# Exploring an antibody Fv against a DUF3363 protein

Our target was the DUF3363 domain-containing protein from Acetobacter tropicalis.

Target sequence: MVAVGPEVAGPRPADREIVSVASRDGVYRADAHLAHARSMPRIPGGDANTYVASHVRRLEALRRAGVVERIEDGRWQIPGDYLERAAA

Starting Fv, with its heavy chain (HC) and light chain (LC) each numbered sequentially: VH: QVQLQESGPGLVKPSETLSLTCTVSGGSVSSYKWSWIRQPPGKGLEWIGYISGSGITYYNPSLKSRVTISVDTAKNQFSLNLNSVTAADTAVYYCARTARVRSSRGFVIIVIDVWGQGTPVTVSS VL: DIVMTQSPLSLPVTPGEPASMSCRSSQSLVDDDGNNFLDWYLQKPGQSPQLLIYLASDRFSGVSDRFSGSGSGTNFTLKISRVEAEDVGVYYCMQRFEEPLTFGPGTKVDIK

Modelled complex:
Amino acid sequence: MVAVGPEVAGPRPADREIVSVASRDGVYRADAHLAHARSMPRIPGGDANTYVASHVRRLEALRRAGVVERIEDGRWQIPGDYLERAAA
Amino acid sequence: QVQLQESGPGLVKPSETLSLTCTVSGGSVSSYKWSWIRQPPGKGLEWIGYISGSGITYYNPSLKSRVTISVDTAKNQFSLNLNSVTAADTAVYYCARTARVRSSRGFVIIVIDVWGQGTPVTVSS
Amino acid sequence: DIVMTQSPLSLPVTPGEPASMSCRSSQSLVDDDGNNFLDWYLQKPGQSPQLLIYLASDRFSGVSDRFSGSGSGTNFTLKISRVEAEDVGVYYCMQRFEEPLTFGPGTKVDIK
């Protein structure tokens, strides 16, 4: 099916992971995600740093589209409605 | 359409706090991201930071320890405080809007599209 | 921080003739979708900056088709097909690939 057209591609598999490791207030922290990835029994691609970096690239694409807000280095605020859509 | 106007004192003494306000008309301060940008005399442009409609801020690391940007939704304004100023902070200060646009390829992205007219600030003893 | 450079810093022009200027970034400004996060601004004498081109090549609303932008990655060019007196001012490139947003030093365009 066609993605969310020109606004930004709709939910991606990376978005579910981002949502799952974000705090209850919707804050994604790259350092927390790295710690989580290192605790996983199996990491896609085998490297926690590369895995987390791919999710940061997704967050940066969302920021450049105005969907998420960068709080400071390594932290992004994700809007609640996006969290709900991505979790489904 | 949306118009921006900077206001504040034109002269500030060293070590004091520079306080500027940007008044927004023709739109809601809550609907966009807002930046402060400055230009020292005869020099180029330096981005200071921004604040989102929801109040999330991000500051240029070179200024982060001295900068606060805030929003007042009741007055439809956003503001800049820059602490502990020196002569190096002498500049024209601009407020600016970031808004969404559609690219020729159909992507929606954000750009800085509207600027205030600028307000000169001199730091001098 | 991404360092932006521009050349030439001073560009004397003759009305009716083409003009060209360059912008270079210290790292790539292109994302995974092929978008280049490089914008061009014109600051006319005594005025605030105005947006001309975004995403390297897209003209902003109301900007003359005499202006065109090109380039990708780290190398970008702004061209004016036929210079007019109203084109005098300083042209800045700016990257918004990552914070802090950074500007080039400007190319000052003046009539010869």
């Amino acid at each position: 099916m066609v993605a969310v057209g020109p606004e930004v591609a709709g939910p991606r598999p990376a978005d579910r992971e981002i949502v799952s490791v974000a705090s209850r207030d919707g804050v994604y922290r790259a350092d927390a995600h790295l710690a989580h990835a290192r605790s996983m029994p199996r990491i896609p691609g085998g490297d926690a740093n590369t895995y987390v970096a791919s999710h940061v690239r997704r967050l940066e694409a969302l920021r450049r589209a105005g969907v998420v807000e960068r709080i400071e280095d390594g932290r992004w605020q994700i809007p609640g409605d996006y969290l709900e859509r991505a979790a489904a | 359409q949306v118009q921006l106007q900077e206001s504040g004192p034109g002269l500030v003494k060293p070590s004091e706090t520079l306080s500027l306000t940007c008044t927004v008309s023709g739109g809601s301060v809550s609907s966009y991201k807002w930046s402060w940008i400055r230009q020292p005399p005869g020099k180029g442009l330096e981005w200071i930071g921004y604040i989102s409609g929801s109040g999330i801020t991000y500051y240029n690391p070179s200024l982060k320890s001295r900068v606060t940007i805030s929003v007042d939704t009741a007055k439809n304004q956003f503001s800049l405080n820059l602490n502990s100023v020196t002569a190096a902070d002498t500049a024209v200060y601009y407020c600016a809007r970031t808004a969404r646009v559609r690219s020729s390829r159909g992507f929606v992205i954000i750009v800085i599209d509207v600027w205030g007219q600028g307000t000169p600030v001199t730091v001098s003893s | 921080d991404i360092v932006m450079t521009q050349s030439p810093l001073s560009l004397p022009v003759t009305p009716g003739e083409p003009a060209s200027m360059s912008c270079r970034s210290s790292q790539s400004l292109v994302d995974d979708d092929g978008n280049n996060f490089l914008d061009w601004y014109l600051q006319k004498p005594g005025q605030s900056p105005q947006l001309l081109i975004y995403l390297a090549s897209d003209r902003f609303s109301g900007v003359s088709d005499r202006f065109s932008g090109s380039g990708s990655g780290t190398n970008f060019t702004l061209k004016i097909s036929r210079v007019e007196a109203e084109d005098v001012g300083v042209y800045y490139c700016m990257q918004r690939f990552e914070e802090p947003l950074t500007f080039g030093p400007g190319t000052k365009v003046d009539i010869k």

Every structure here, and every gain, loss or tie in binding, was computed rather than measured.

## The HC loops facing target R64 and E69

We began with HC I110G, in CDR-H3. The isoleucine lay against target G66, and its backbone hydrogen-bonded to the backbone of target R64. The replacement was predicted to weaken binding greatly, and the starting design remained the template, our name for the best design so far. The mutant could not be placed reliably on the target. Glycine can make the same backbone bond, so the side chain probably mattered for packing or for holding the loop in shape.

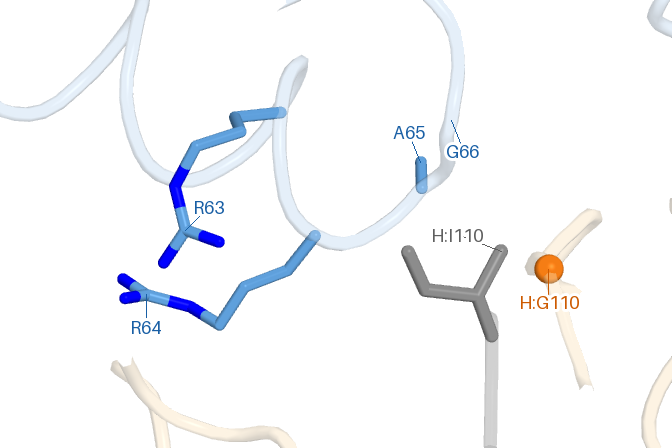
HC I110G beside target R63, R64, A65 and G66, with the old side chain gray, the new one orange and target residues blue. These views use one predicted model apiece and draw its polar contacts as dashes; the description keeps to bonds found in a majority of the models.

Next came HC S54R, in CDR-H2, where the serine had no lasting contact with the target. The Fv bearing it was predicted to engage the target more tightly than the template did, and it became the new template. The arginine formed a salt bridge with target E69 and rested against P79. Its length apparently carried a positive charge to a carboxylate that serine could not reach.

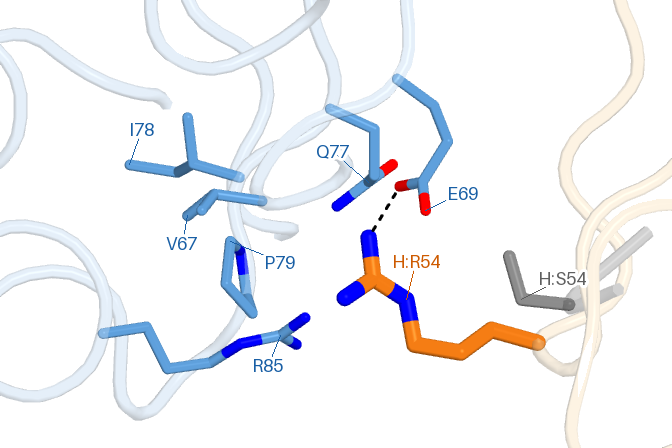
HC S54R with target E69, P79 and their neighbours.

The following mutant paired HC I56S with LC D31Y. The isoleucine, in CDR-H2, leaned on target E69 and Q77, while the aspartate, in CDR-L1, grazed target R64. The computed verdict was a probable large impairment, so we kept neither. No dependable binding geometry emerged. Lost packing beside target E69 could have been responsible, as could a bulky ring replacing a negative charge near target R64.

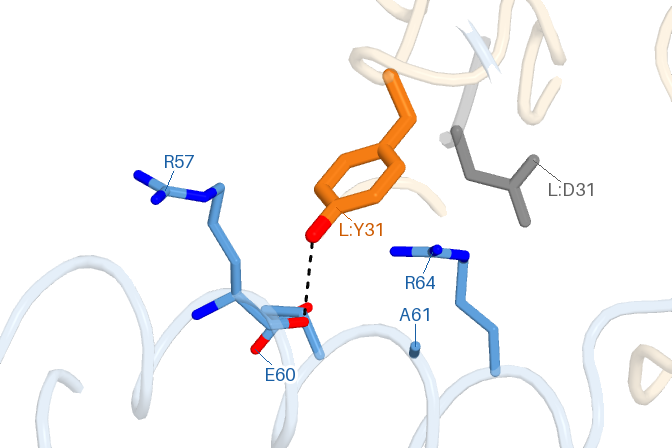
LC D31Y with target R57, E60, A61 and R64.

Back in CDR-H3, HC V108S replaced a valine that only brushed target A65. This mutant was much the same as the template in predicted binding, and the valine stayed. The serine made light contact with target V4, V8 and A65. With such a loose fit, it seemed to matter little whether this small side chain was greasy or polar.

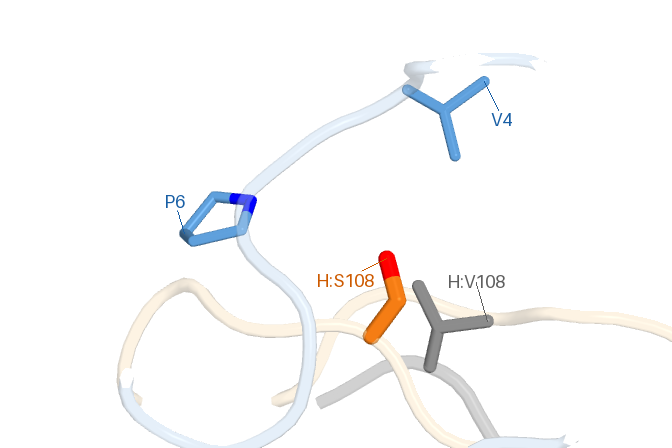
HC V108S with target V4 and P6.

HC R54I then exchanged the arginine that paired with target E69 and lay against P79. It weakened modelled binding sharply and was dropped. The complex had no trustworthy arrangement to inspect, but a short, branched hydrocarbon cannot form a salt bridge, which was the likely cost.

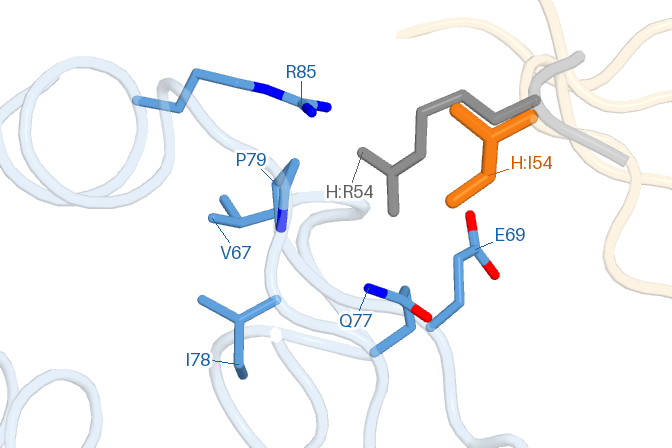
HC R54I with target E69, Q77, P79 and nearby residues.

## CDR-H3, CDR-L3 and the rim of CDR-H2

HC S103Y put a large ring in place of a CDR-H3 serine that made no consistent target contact. The Fv carrying it was predicted to hold the target far less tightly than the template did, so the serine remained. Its position on the target became uncertain. The contacts did not explain this, although a change in loop shape was one possibility.

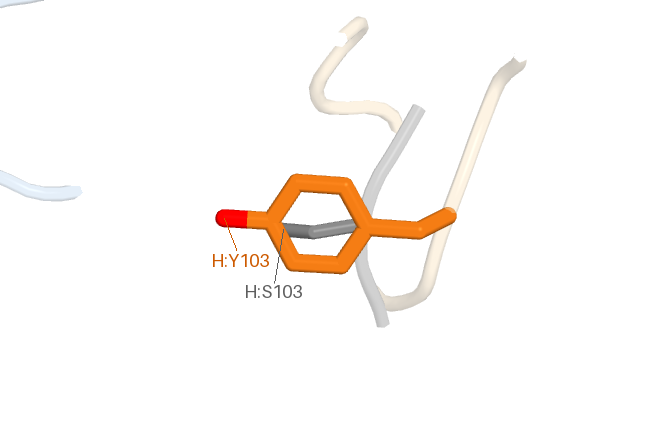
HC S103Y laid onto the template's pose, with no target residue close enough to draw.

We then combined HC R105S with LC F97L. The CDR-H3 arginine had no regular partner on the target. The phenylalanine, in CDR-L3, pressed against target R64 and hydrogen-bonded through its backbone to R63 and R64. The prediction was a probable impairment, and the template stood.

The leucine nevertheless preserved those contacts, and the new serine stayed free of the target. HC S52 even gained a hydrogen bond to target E69, and HC I56 settled against target I71. So the contacts gave no clear reason. A flat ring may suit arginine's flat guanidinium group better than leucine does, but the HC replacement could also have been the cause.

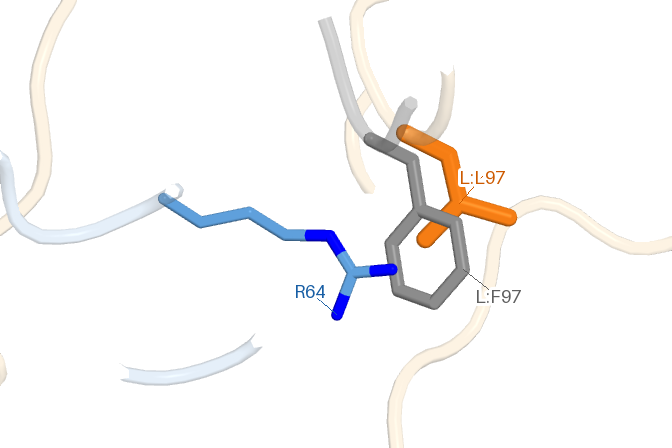
LC F97L beside target R64.

Another pair joined HC T57I to LC F97E. The CDR-H2 threonine skimmed target R70 and I71, and the phenylalanine, as we saw, lay against target R64. This mutant was a far weaker predicted binder than the template and was set aside. No convincing bound structure was found. A glutamate near two target arginines sounds attractive, but any benefit was apparently outweighed by losing the ring, changing the threonine, or both.

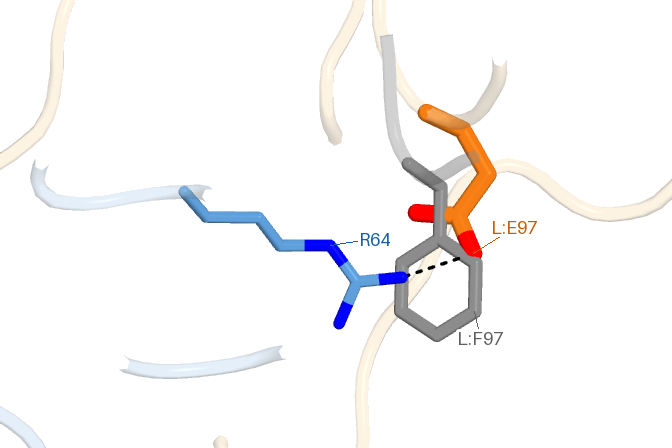
LC F97E beside target R64.

HC R54Y put an aromatic ring where arginine had bridged to target E69 and touched P79. It greatly weakened computed binding, and we kept the arginine. The Fv again lacked a well-defined placement. Tyrosine offers length and a hydrogen-bonding group, yet it fared like isoleucine, which suggested that the positive charge mattered.

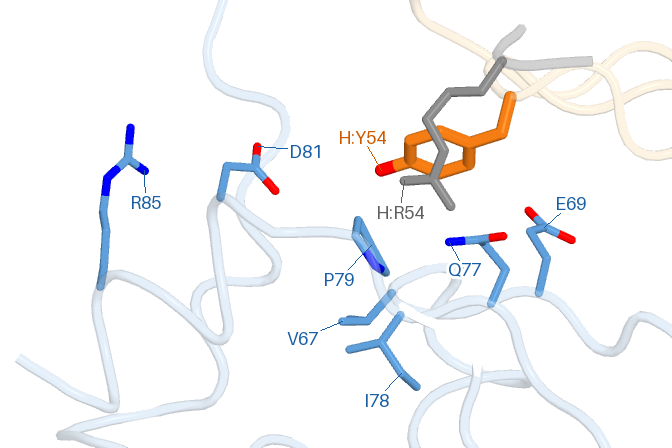
HC R54Y with target E69, P79, D81 and surrounding residues.

LC F97D changed, on its own, the phenylalanine that met target R63 and R64. The resulting Fv was expected to engage the target less tightly than the template did, and it was not retained. The aspartate formed a salt bridge with target R64 and kept the backbone bond to R63, while HC V108 picked up contact with target V2. However, the packing and backbone bond to target R64 were gone. Pairing charges means stripping water from them, and the bridge probably did not repay what was lost.

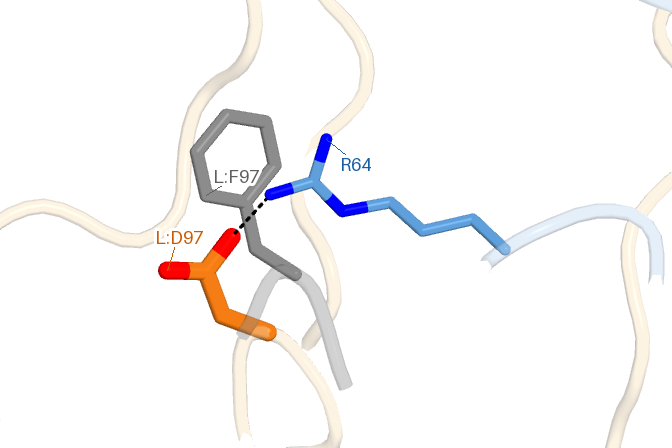
LC F97D beside target R64.

HC F107N then arrived together with LC R96S. The phenylalanine, in CDR-H3, had no persistent target contact, and the arginine, in CDR-L3, lightly touched target R63 and R64. The computed verdict was a probable improvement, and both replacements entered the template.

The contacts hardly changed: the asparagine found no steady partner, and the serine brushed the same arginines. Removing a positive charge near them may have eased repulsion, or the asparagine may have suited CDR-H3 better. Neither replacement was tested alone, so we could not assign the credit.

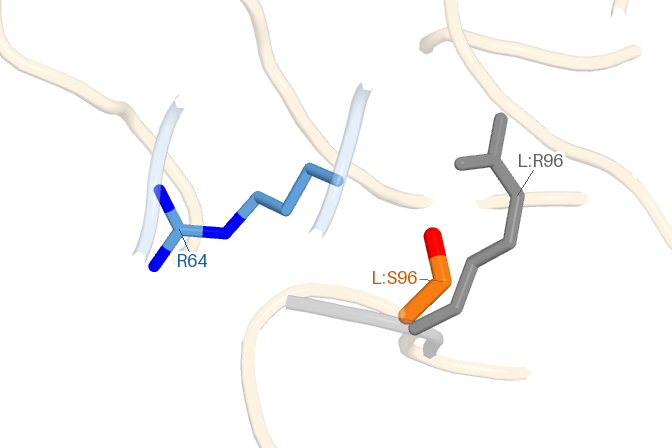
LC R96S beside target R64.

## The target's strands and neighbouring helix

The next mutant carried HC R54H and LC D32Q. The arginine bridged to target E69 and lay on P79, although it also sat near the like charge of target R85. The aspartate, in CDR-L1, formed a salt bridge with target R57. This mutant was a weaker predicted binder than the template, and we left it behind.

The histidine only grazed target E69, and the glutamine only grazed R57. Elsewhere, HC Y58 gained a hydrogen bond to target D73, LC E99 gained a salt bridge with target R70, and HC R100 was no longer close to target R85. Those changes apparently could not make up for the broken charge pairs, whose separate costs remained unknown.

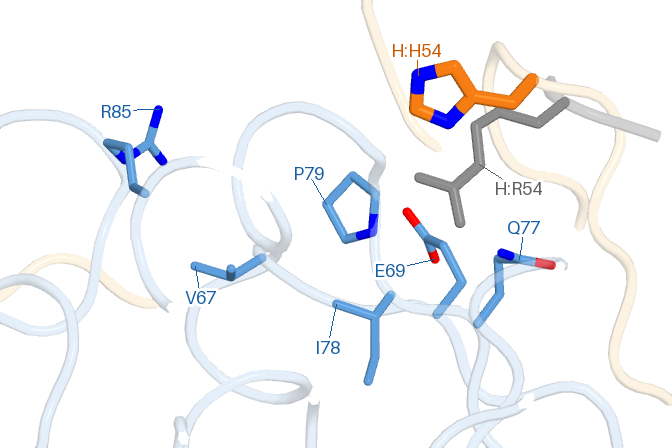
HC R54H with target E69, P79, R85 and their neighbours.

HC Y50W enlarged a CDR-H2 tyrosine that hydrogen-bonded to the backbone of target R70. The replacement strengthened predicted binding and joined the template. Yet the tryptophan gave up that bond and made only glancing contact with target R63, so the contacts did not account for the gain. Perhaps the broader ring supported the surrounding loops better.

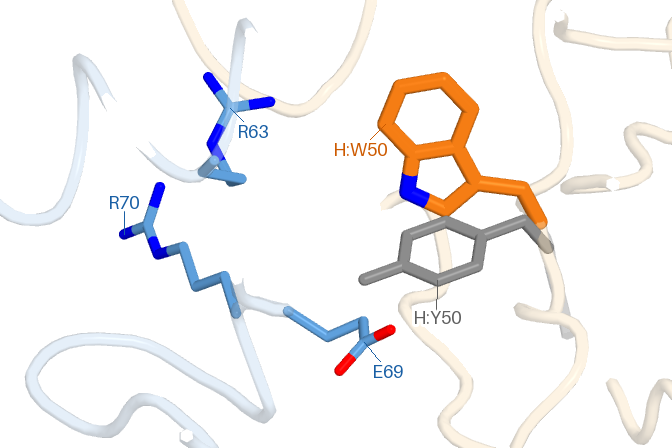
HC Y50W with target R63, E69 and R70.

With HC I110W we returned to the isoleucine whose backbone bonded to that of target R64. The Fv bearing tryptophan was predicted to grip far less tightly than the template did, and isoleucine stayed. No reliable complex could be modelled. Both removing and enlarging this side chain had now been costly, suggesting that an intermediate size helped keep the backbone aligned with its partner.

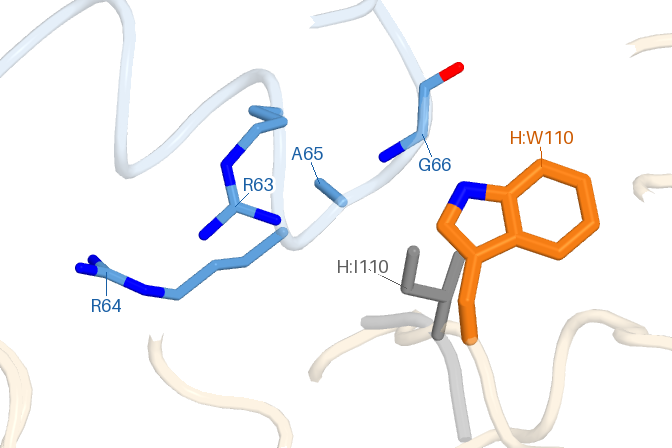
HC I110W with target R63, R64, A65 and G66.

HC Y58S shortened a CDR-H2 tyrosine that lay across target R70, I71 and E72. The prediction was a probable impairment, so the tyrosine was retained. The serine kept just a faint touch on target R70, and HC R100 lost its hydrogen bond to the backbone of target A65. The ring had probably covered this strand in a way that a small side chain could not.

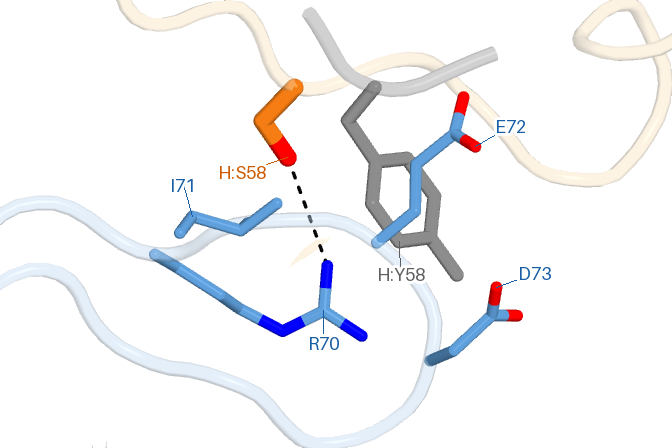
HC Y58S with target R70, I71, E72 and D73.

## The CDR3 loops and target R64

LC S96W replaced the serine sitting lightly against target R63 and R64. This mutant was a far weaker binder than the template in the predictions, and it was discarded. The tryptophan did pack against target R64, and HC R102 gained a salt bridge with target E7, but HC R54 lost its packing on target P79. The added bulk may have shifted the Fv into a poorer overall fit.

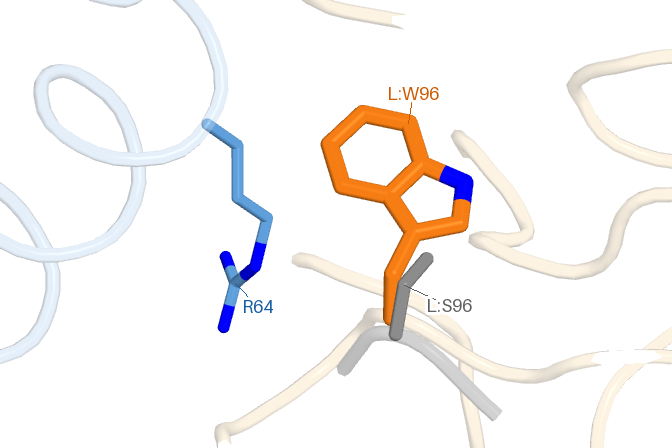
LC S96W beside target R64.

HC A99D introduced a charge at a CDR-H3 alanine with no stable target contact. It left computed binding essentially unchanged, and the template kept its alanine. The aspartate found no steady partner on the target either, which probably explained the indifference.

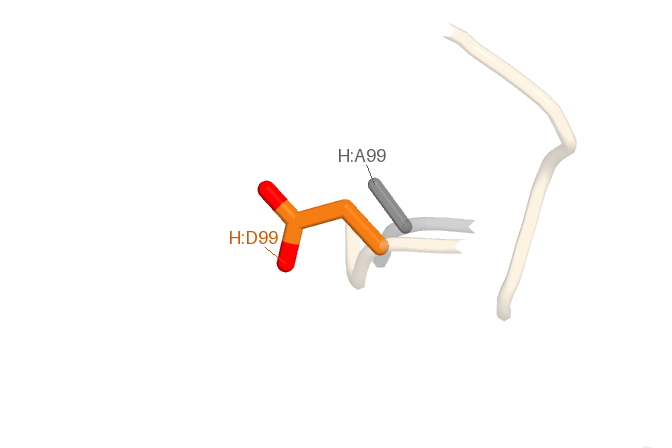
HC A99D, with no target residue close enough to draw.

LC F97Y added a hydroxyl to the ring lying against target R64. The Fv bearing it was predicted to engage the target about as tightly as the template did, so we stayed with phenylalanine. The tyrosine kept the packing and the backbone bonds to target R63 and R64. Set beside the leucine, glutamate and aspartate mutants, this suggested a preference for an aromatic ring, although leucine and glutamate were never tested alone.

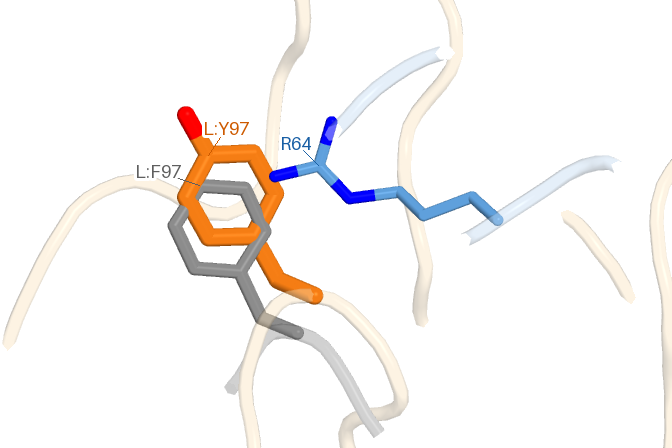
LC F97Y beside target R64.

## The interface as a whole

The best design overall carried HC Y50W, HC S54R, HC F107N and LC R96S. It was predicted to bind far better than the starting Fv, and its interface was modelled with confidence.

Its sequence: VH: QVQLQESGPGLVKPSETLSLTCTVSGGSVSSYKWSWIRQPPGKGLEWIGWISGRGITYYNPSLKSRVTISVDTAKNQFSLNLNSVTAADTAVYYCARTARVRSSRGNVIIVIDVWGQGTPVTVSS VL: DIVMTQSPLSLPVTPGEPASMSCRSSQSLVDDDGNNFLDWYLQKPGQSPQLLIYLASDRFSGVSDRFSGSGSGTNFTLKISRVEAEDVGVYYCMQSFEEPLTFGPGTKVDIK

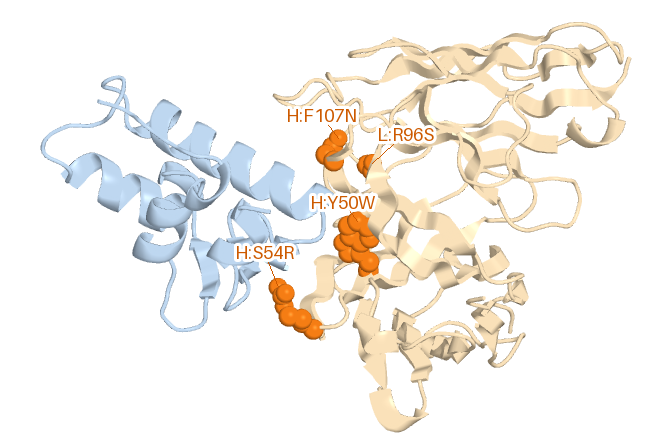
The whole final complex, with the target pale blue, the binder pale orange and the side chains that differ from the start as orange spheres.

So what did this target want from a binder? Along its strands, the predictions favored a long, positive side chain at HC 54, with arginine reaching target E69 and P79. HC S52 added a hydrogen bond to that glutamate, while the hydrophobic HC I56 and aromatic HC Y58 covered the adjoining surface. Tryptophan was preferred to tyrosine at HC 50, for reasons the contacts left open.

Around the target's helix, the predictions favored isoleucine at HC 110, with its backbone bonded to target R64, and phenylalanine or tyrosine at LC 97. LC F37 also lay against target R64, LC E99 met target R63, and HC R100 bonded to the backbone of target A65. The acidic LC D32 paired with target R57. A small, neutral serine at LC 96 was favored, though its advantage over arginine appeared only alongside HC F107N.

The predictions argued against removing the charge at HC 54, trimming the ring at HC 58, or trading the LC 97 ring for an acid. They also disfavored glycine or tryptophan at HC 110, tryptophan at LC 96 and tyrosine at HC 103. An extra contact was not enough to improve predicted binding when it came at the expense of the existing fit around target R64 and E69.